Recognition of a helix-turn-helix regulator by a nanobody

The target was a helix-turn-helix transcriptional regulator from Actinomycetes, possibly a single domain of it: MAPRTTARLLADFAGHGRLAARTEPLVSLTEREEEVAATVARGRTNAEIADELHISLGTVKFHLASLMTKIGVSNRVQIVIWV

The starting binder was a nanobody, numbered here sequentially along its chain: QVQLVESGGGLVQAGGSLRLSCVVSGSQYSPDMEGWYRQAPGKQRELVAAIDPDEEDNYVDSVKGRFTISKDNAKKTVYLQMNSLKPEDTADYFCNLEMGRGSGGPVWGQGTQVTVSS

Backbone model:
């Protein structure tokens, strides 16, 4: 059991998976979905995420909706808890 | 209360087209982003296309150039035009209008089945 290894595995997972704790049961997130999830966890608004990632507000909302469906949540607070 | 009714699905041969409709009803309809999802047997539900209030549309890569989302705010209807259909597009298709905000939990209709034969 390796707590630091687990954290690195979540960040360095090889293959198509992203988050080790959620890779197999919930299907992998895309790179954009992971970026959006991380930015939401830091307390950013959708507009701030759009500016930070250099994408439109509509594209942010799209990735948010997609990631919420994949991880089985229905609001932003649940995303923060999940991350 | 908001209610969603999907229609327009059916059996179509590969290369064919279908147009799905999602009629939205309810006294407090105030959508942020509206979208179409699909779920194939044994797979996770996935977002396929979405359109925001400023009519910016987004698509998953596998359908770009083939599917077009649009809406008619006067009719409270969201459409998905599906062209050049492939067998891998076979799924139950669902619309949703609560994509950018939480409002008492997600509301899903019964969906409309699209089956693409080769």
């Amino acid at each position: 059991m390796a707590p630091r290894t687990t954290a690195r595995l979540l960040a360095d997972f090889a293959g198509h998976g992203r988050l080790a704790a959620r890779t197999e049961p919930l299907v992998s997130l895309t790179e954009r979905e992971e970026e959006v999830a991380a930015t939401v966890a830091r307390g950013r608004t959708n507009a701030e995420i759009a500016d930070e990632l250099h994408i439109s507000l509509g594209t942010v909302k799209f990735h948010l909706a997609s990631l919420m469906t994949k991880i089985g949540v229905s609001n932003r607070v649940q995303i923060v808890i999940w991350v | 209360q908001v209610q969603l009714v999907e229609s327009g699905g059916g059996l179509v041969q590969a290369g064919g087209s279908l147009r799905l409709s999602c009629v939205v009803s309810g006294s407090q309809y105030s959508p942020d982003m509206e979208g179409w999802y699909r779920q194939a047997p044994g797979k996770q539900r996935e977002l396929v296309a979405a359109i925001d209030p400023d009519e910016e549309d987004n698509y998953v890569d596998s359908v770009k150039g083939r599917f077009t989302i649009s809406k008619d705010n006067a009719k409270k209807t969201v459409y998905l035009q599906m062209n050049s259909l492939k067998p891998e597009d076979t799924a139950d298709y669902f619309c949703n209008l609560e994509m950018g905000r939480g409002s008492g939990g997600p509301v899903w209709g019964q969906g409309t089945q699209v089956t693409v034969s080769s």

The site lay mainly on the target's helical stretch from Gly58 to Lys70, flanked by loops carrying Ser56, Ser74 and Asn75. In the starting model, the binder's Asp32 formed a salt bridge with target Lys61, while Met33 packed against that lysine. Binder Glu56 and Asn58 hydrogen-bonded to target Thr59, and Leu47, Ala50 and Asn58 gathered around target Phe62. Farther along, binder Met99, Tyr37 and Gln44 met target Ala65, Thr69 and Lys70, respectively.

All structures and verdicts on binding here came from computation, not experiment. Each mutant was made from, and compared with, the best binder so far, called the incumbent.

The first mutant, with asparagine in place of Asp52 and aspartate in place of Glu56, underperformed the starting design in silico. In CDR2, Asp52 had only grazed target Gly58, whereas Glu56 had hydrogen-bonded to target Ser56 and Thr59. A shorter acid might not reach those hydroxyls, but the mutant could not be placed reliably.

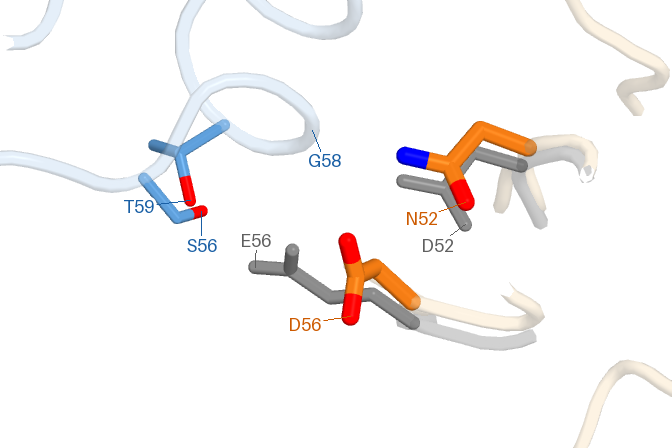
Asn52 and Asp56 overlaid on the earlier pose near target Ser56, Gly58 and Thr59, with old side chains gray, new ones orange and target residues blue. In every panel, a dashed line is a polar contact in that particular model; some don't hold up in repeat predictions, and the text doesn't count them.

Histidine in place of Glu56, with threonine in place of Asn58, also underperformed in silico. Both original residues had hydrogen-bonded to target Thr59. The replacements were polar but differently shaped, which may have spoiled that geometry; the binding mode was left uncertain.

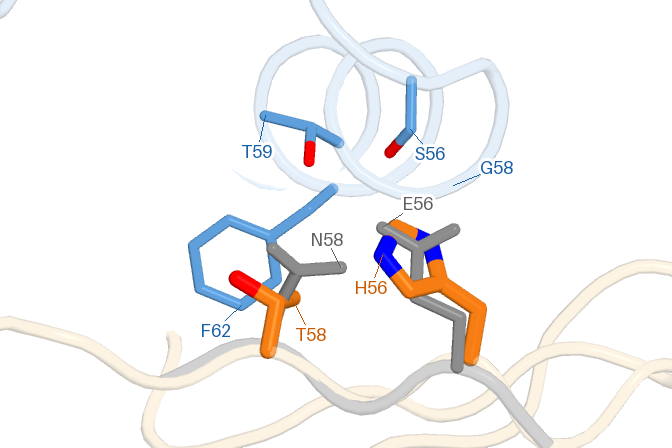
His56 and Thr58 overlaid on the earlier pose near target Ser56, Thr59 and Phe62.

With leucine in place of Met33 and phenylalanine in place of Pro106, the binder outperformed the incumbent in silico. Leu33 in CDR1 kept the packing against target Lys61, whose long hydrocarbon stem suits a nonpolar neighbour. In CDR3, Phe106 packed against target Ser74, which proline had scarcely reached, and binder Asp32 gained a backbone hydrogen bond to Lys61. Both mutations were carried forward, their contributions unseparated.

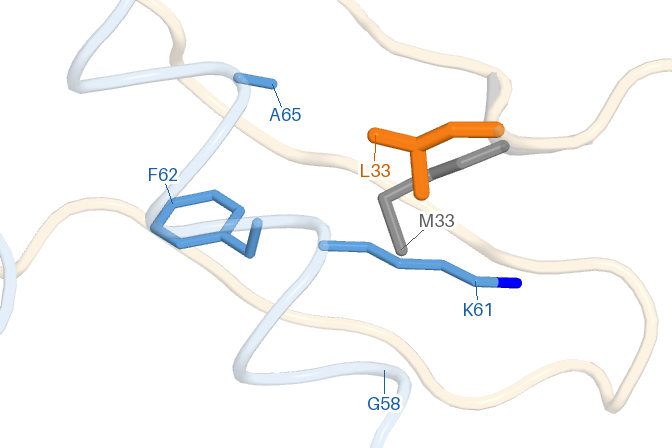
Leucine in place of Met33, with target Lys61, Phe62 and Ala65.

Tyrosine in place of Asp52 underperformed by a wide margin in silico. The aspartate had only brushed target Gly58 and Lys61, yet without it no dependable complex emerged. Lost negative charge near the lysine, added bulk, or both could have been responsible.

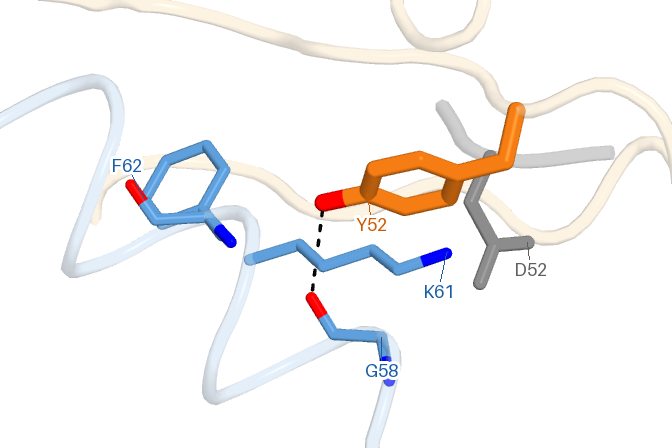
Tyrosine in place of Asp52, with target Gly58, Lys61 and Phe62.

A mutant bearing asparagine in place of Leu33 and leucine in place of Ala50 underperformed in silico. Asn33 hardly met target Lys61, while Leu50 extended beyond target Phe62 to Lys61 and Ala65. Binder Asp52 gained a salt bridge to Lys61 and Phe106 reached target Met68, but hydrogen bonds from binder Asp32, Gln44 and Glu56 were lost. The added contacts apparently did not repay the losses.

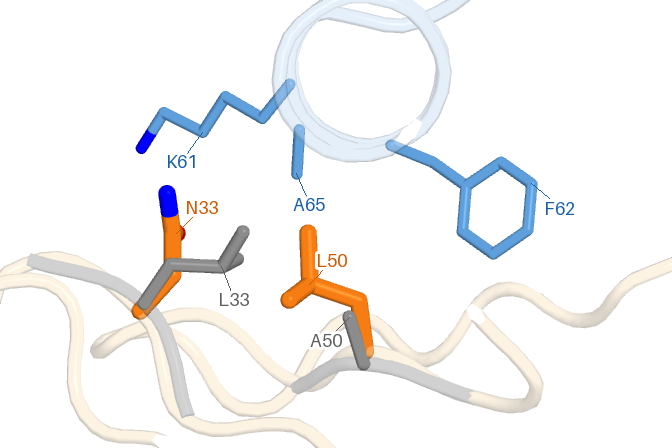
Asn33 and Leu50 near target Lys61, Phe62 and Ala65, with the old binder overlaid on the new pose.

Phenylalanine in place of Tyr29, proline in place of Glu34, serine in place of Pro53 and histidine in place of Phe106 together underperformed severely in silico. The first two positions had made no steady contact, and Pro53 had skimmed target Lys61. Only Phe106 had packed firmly, against target Ser74, though the new proline might also have distorted CDR1. The mutant's placement was unresolved.

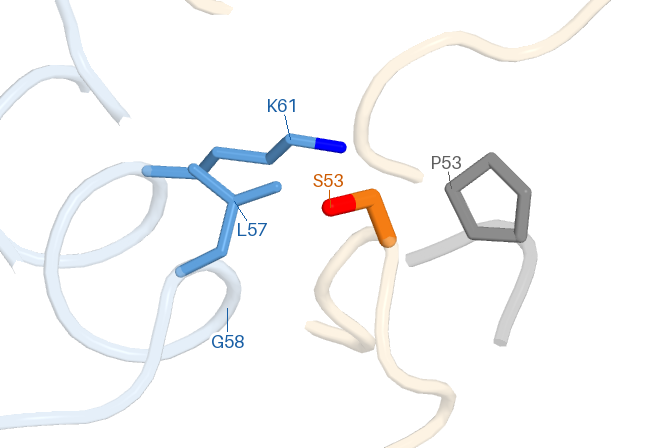
Serine in place of Pro53, overlaid on the earlier pose near target Leu57, Gly58 and Lys61.

Another mutant combined histidine in place of Asp32, glutamate in place of Asp52, phenylalanine in place of Pro53 and leucine in place of Phe106, and it greatly underperformed in silico. Three mutations reshaped the surroundings of target Lys61, and the fourth removed the ring beside target Ser74. Without a trustworthy model, none could be singled out.

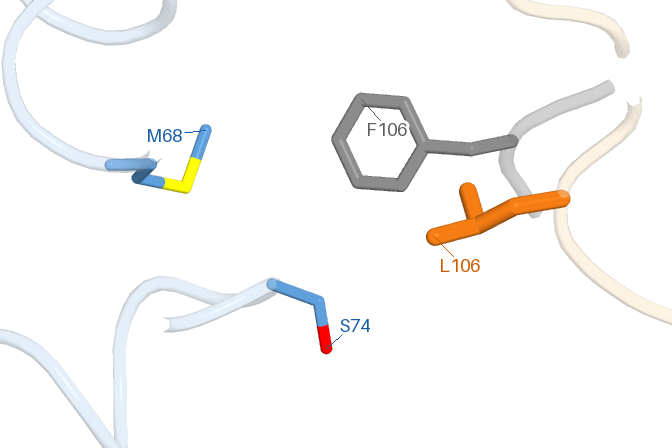
Leucine in place of Phe106, overlaid on the earlier pose near target Met68 and Ser74.

Serine in place of Asn58, paired with serine in place of Gly104, heavily underperformed in silico and gave no settled orientation. Gly104 had lacked a steady partner, but Asn58 had hydrogen-bonded to target Thr59 and the backbone of target Gly58 while packing on Phe62. A small hydroxyl probably could not do all the work of that amide.

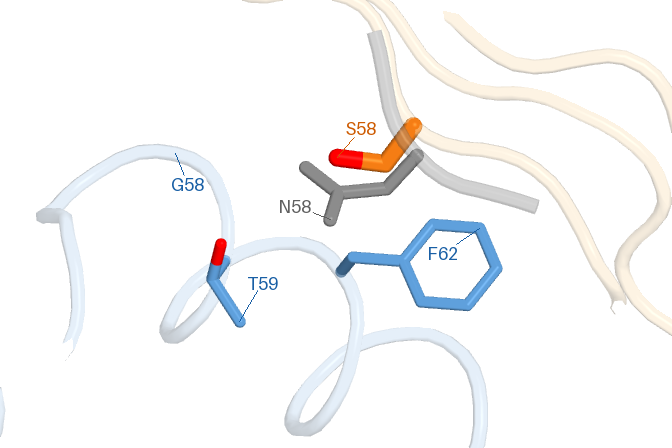
Serine in place of Asn58, with target Gly58, Thr59 and Phe62.

Tryptophan in place of Asn58, on its own, underperformed drastically in silico. An indole might seem a natural partner for target Phe62, but no credible pose was found. The inference was that the asparagine's compact shape and hydrogen bonds mattered more than extra aromatic surface.

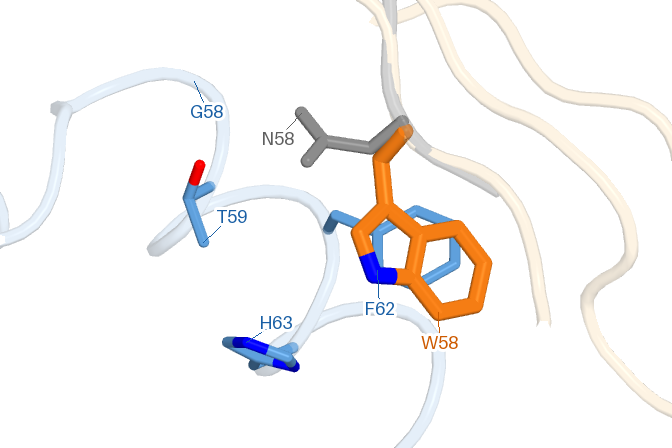
Tryptophan in place of Asn58, overlaid on the earlier pose near target Gly58, Thr59 and Phe62.

The mutant with tryptophan in place of Leu33 likewise underperformed badly in silico. Methionine and leucine had both rested against target Lys61, whereas this model was unreliable. The rigid double ring was plausibly too large for the space.

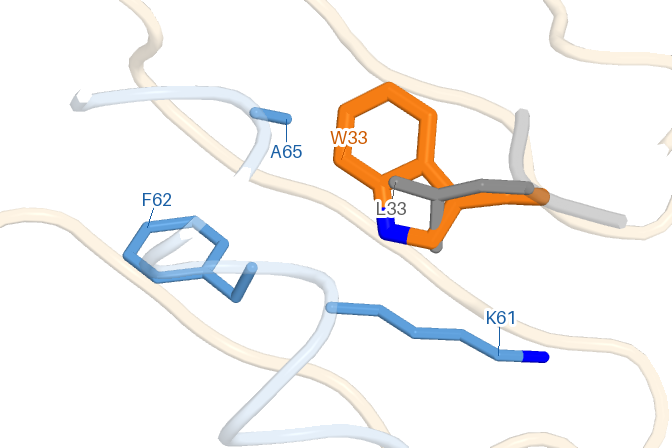
Tryptophan in place of Leu33, with target Lys61, Phe62 and Ala65.

Serine in place of Asp52, glutamine in place of Pro53, tryptophan in place of Glu56 and arginine in place of Asn58 jointly underperformed by far in silico. This rewriting of CDR2 removed both hydrogen-bonding partners of target Thr59 and made the loop more positive near target Lys61. Either could explain why no clear binding mode appeared.

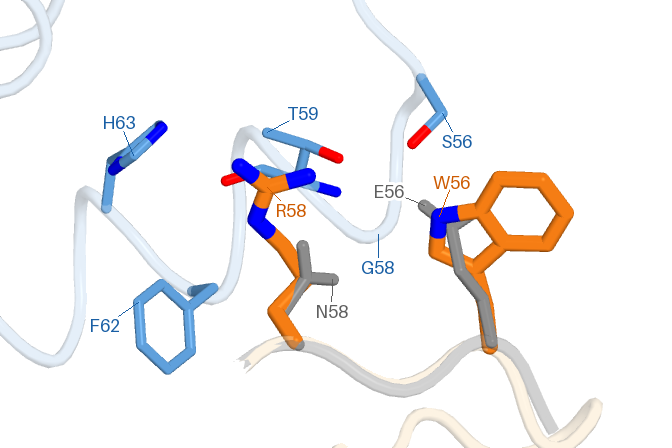
Trp56 and Arg58 overlaid on the earlier pose near target Ser56, Thr59 and Phe62.

With arginine in place of both Tyr59 and Gly104, the binder underperformed sharply in silico and could not be positioned with confidence. Tyr59 had only glanced off target Phe62, and Gly104 had held no steady contact, so the old contacts did not explain the result.

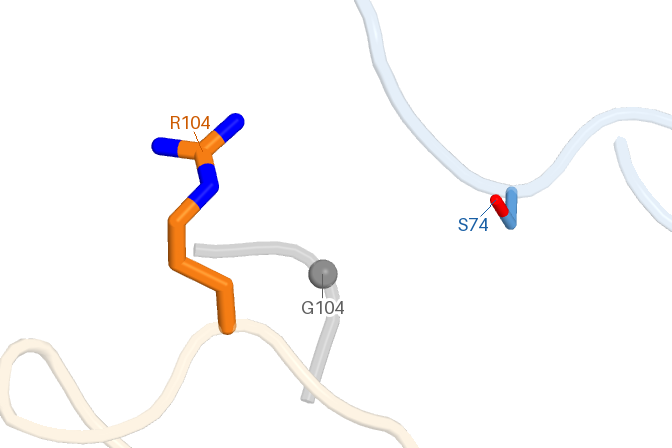
Arginine in place of Gly104, overlaid on the earlier pose near target Ser74.

Serine in place of Asp32, leucine in place of Asn58 and glycine in place of both Ala50 and Tyr59 greatly underperformed in silico. The mutations removed an acid near target Lys61, the amide bonded to target Thr59 and some of the surface around target Phe62. The glycines may also have loosened CDR2, though the model was too doubtful to tell.

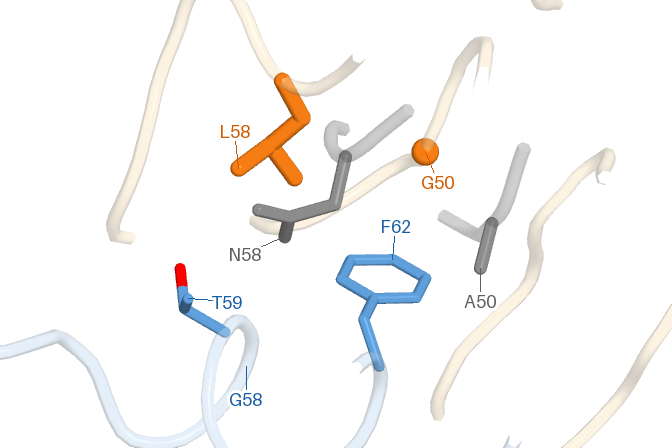
Leu58 and Gly50, with target Gly58, Thr59 and Phe62.

A mutant carrying isoleucine in place of Leu33, asparagine in place of Pro53, serine in place of Glu56 and serine in place of Phe106 underperformed severely in silico. It altered two neighbours of target Lys61 and shortened the side chains that had reached target Thr59 and Ser74. No firm pose resulted, and the cost could not be apportioned.

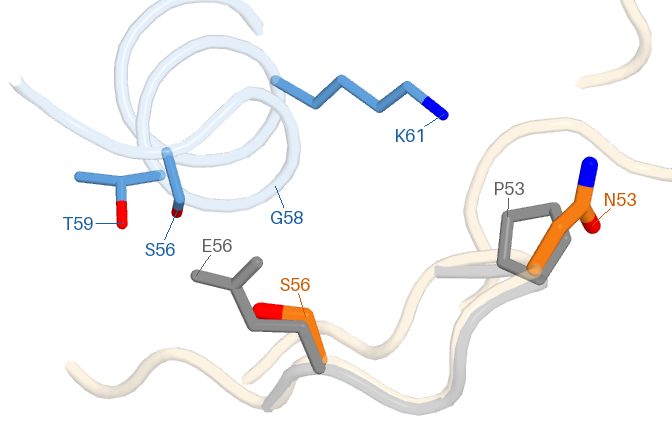
Ser56 and Asn53 overlaid on the earlier pose near target Ser56, Thr59 and Lys61.

Phenylalanine in place of Glu98 outperformed the incumbent in silico. The CDR3 glutamate had found no steady partner, whereas the ring packed against target Met68, a flexible nonpolar side chain well suited to aromatics. Binder Tyr37 gained hydrogen bonds to target Thr69 and the backbone of Ala65, and Phe106 took up packing on Ala65 as Leu47 gave it up. As the sole mutation, Phe98 earned the credit, probably for covering a hydrophobic patch, and was carried forward.

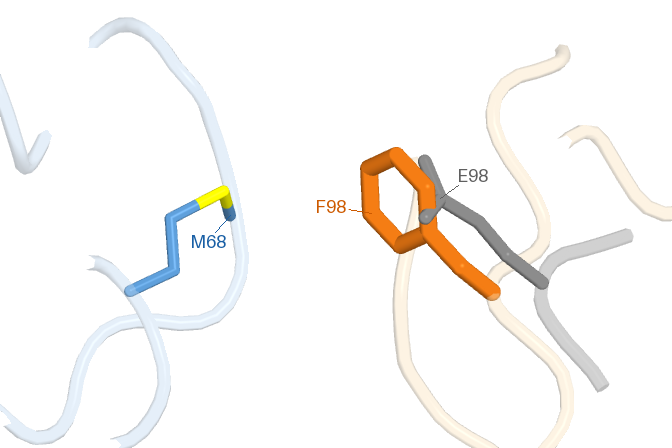
Phenylalanine in place of Glu98, with target Met68.

Isoleucine in place of Asp32, aspartate in place of Pro53, leucine in place of Gly102 and glutamate in place of Gly104 together outperformed the incumbent in silico. Asp32, by then only skimming target Lys61, gave way to a side chain that packed against it, while Asp53 and the unchanged Asp52 both formed salt bridges with that lysine. Glu104 packed on target Asn75, Leu102 made no steady contact, and Phe106 left target Ser74. Enclosing the lysine was a plausible source of the gain, although no mutation was isolated. All four were retained.

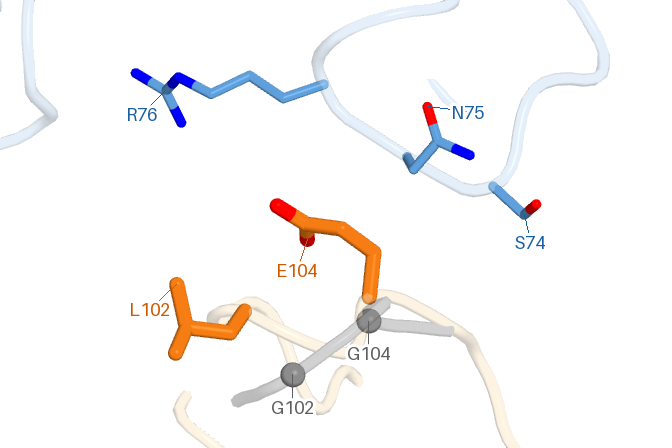
Glu104 and Leu102, with target Ser74, Asn75 and Arg76.

Alanine in place of Leu33, with arginine in place of Asn58, underperformed drastically in silico. Alanine offered little surface to target Lys61, and a long cation was presumably a poor substitute for the amide at target Gly58 and Thr59. The arrangement of the complex remained uncertain.

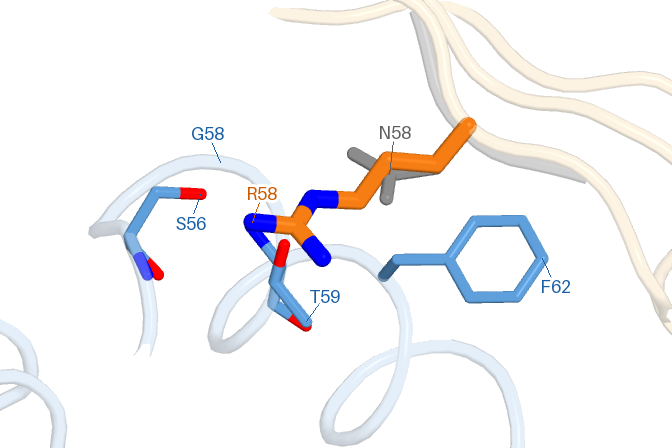
Arginine in place of Asn58, overlaid on the earlier pose near target Gly58, Thr59 and Phe62.

Leucine in place of Asp53, isoleucine in place of Phe98, glutamate in place of Gly105 and tyrosine in place of Phe106 heavily underperformed in silico, with no reliable pose. The set removed a salt bridge to target Lys61 and changed both rings covering target Ala65 and Met68. It also added a side chain where Gly105 had hydrogen-bonded, backbone to backbone, with target Ser74. Any of these might have been costly.

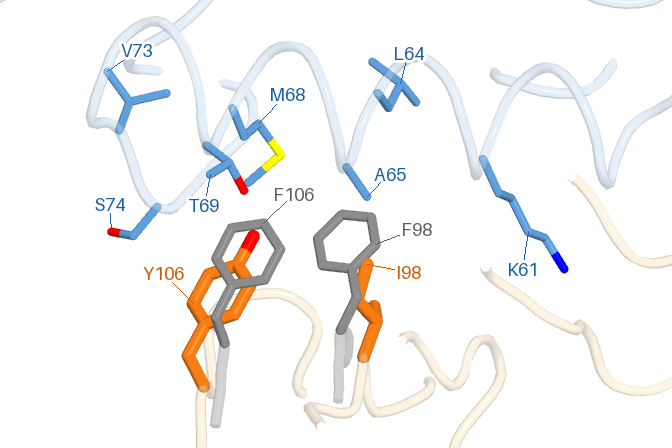
Tyr106 and Ile98, with target Leu64, Ala65, Met68 and Thr69.

Phenylalanine in place of Asn58 underperformed by a wide margin in silico and yielded no convincing complex. Its ring could not supply hydrogen bonds to target Gly58 or Thr59. Since the polar replacements had also appeared only in poorer mutants, the position seemed to need asparagine's particular geometry.

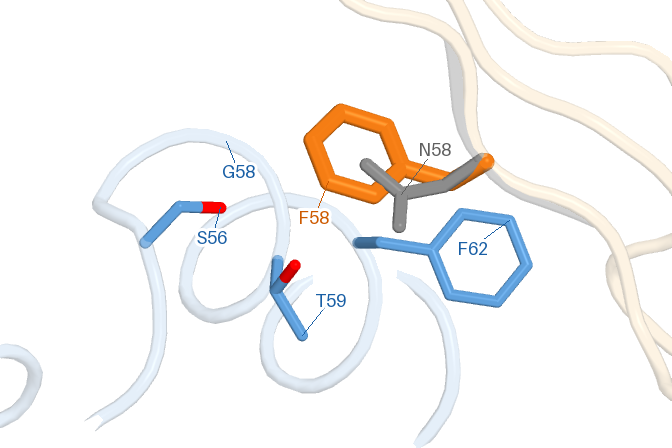
Phenylalanine in place of Asn58, overlaid on the earlier pose near target Gly58, Thr59 and Phe62.

The best design overall therefore carried Ile32, Leu33, Asp53, Phe98, Leu102, Glu104 and Phe106. It far outperformed the start in silico, with a confidently predicted interface: QVQLVESGGGLVQAGGSLRLSCVVSGSQYSPILEGWYRQAPGKQRELVAAIDDDEEDNYVDSVKGRFTISKDNAKKTVYLQMNSLKPEDTADYFCNLFMGRLSEGFVWGQGTQVTVSS

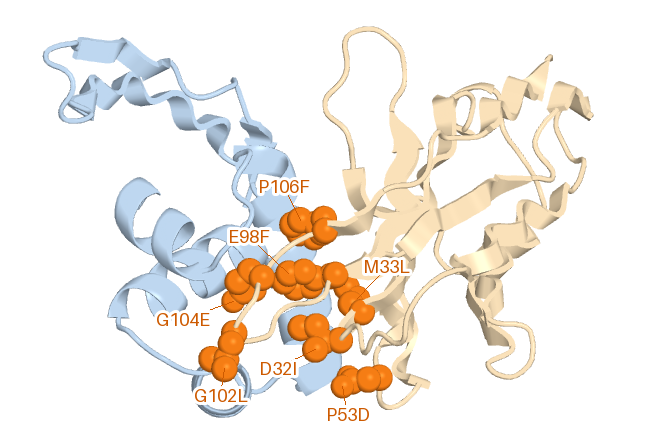
The final complex, with the target pale blue, the binder pale orange and side chains that differ from the start as orange spheres.

The predictions favored a binder that met three regions of this target. Target Lys61 was best served by medium aliphatic side chains at binder positions 32 and 33 and aspartates at 52 and 53. Target Ser56, Gly58 and Thr59 called for hydrogen bonds from Glu56 and Asn58, with Leu47 and a small Ala50 beside target Phe62. The surface from target Leu64 to Thr69 suited phenylalanines at 98 and 106, supported by framework Tyr37 and Trp108, while Gly105 and Glu104 met target Ser74 and Asn75.

The clearest things to avoid, each tested alone, were tryptophan at binder position 33, tyrosine at 52, and tryptophan or phenylalanine at 58. Replacing Glu56 or Phe106 was also disfavored, though only alongside other mutations. In these models, aromatic rings belonged over the target's Met68 patch, and its Thr59 end was best left to well-fitted polar groups.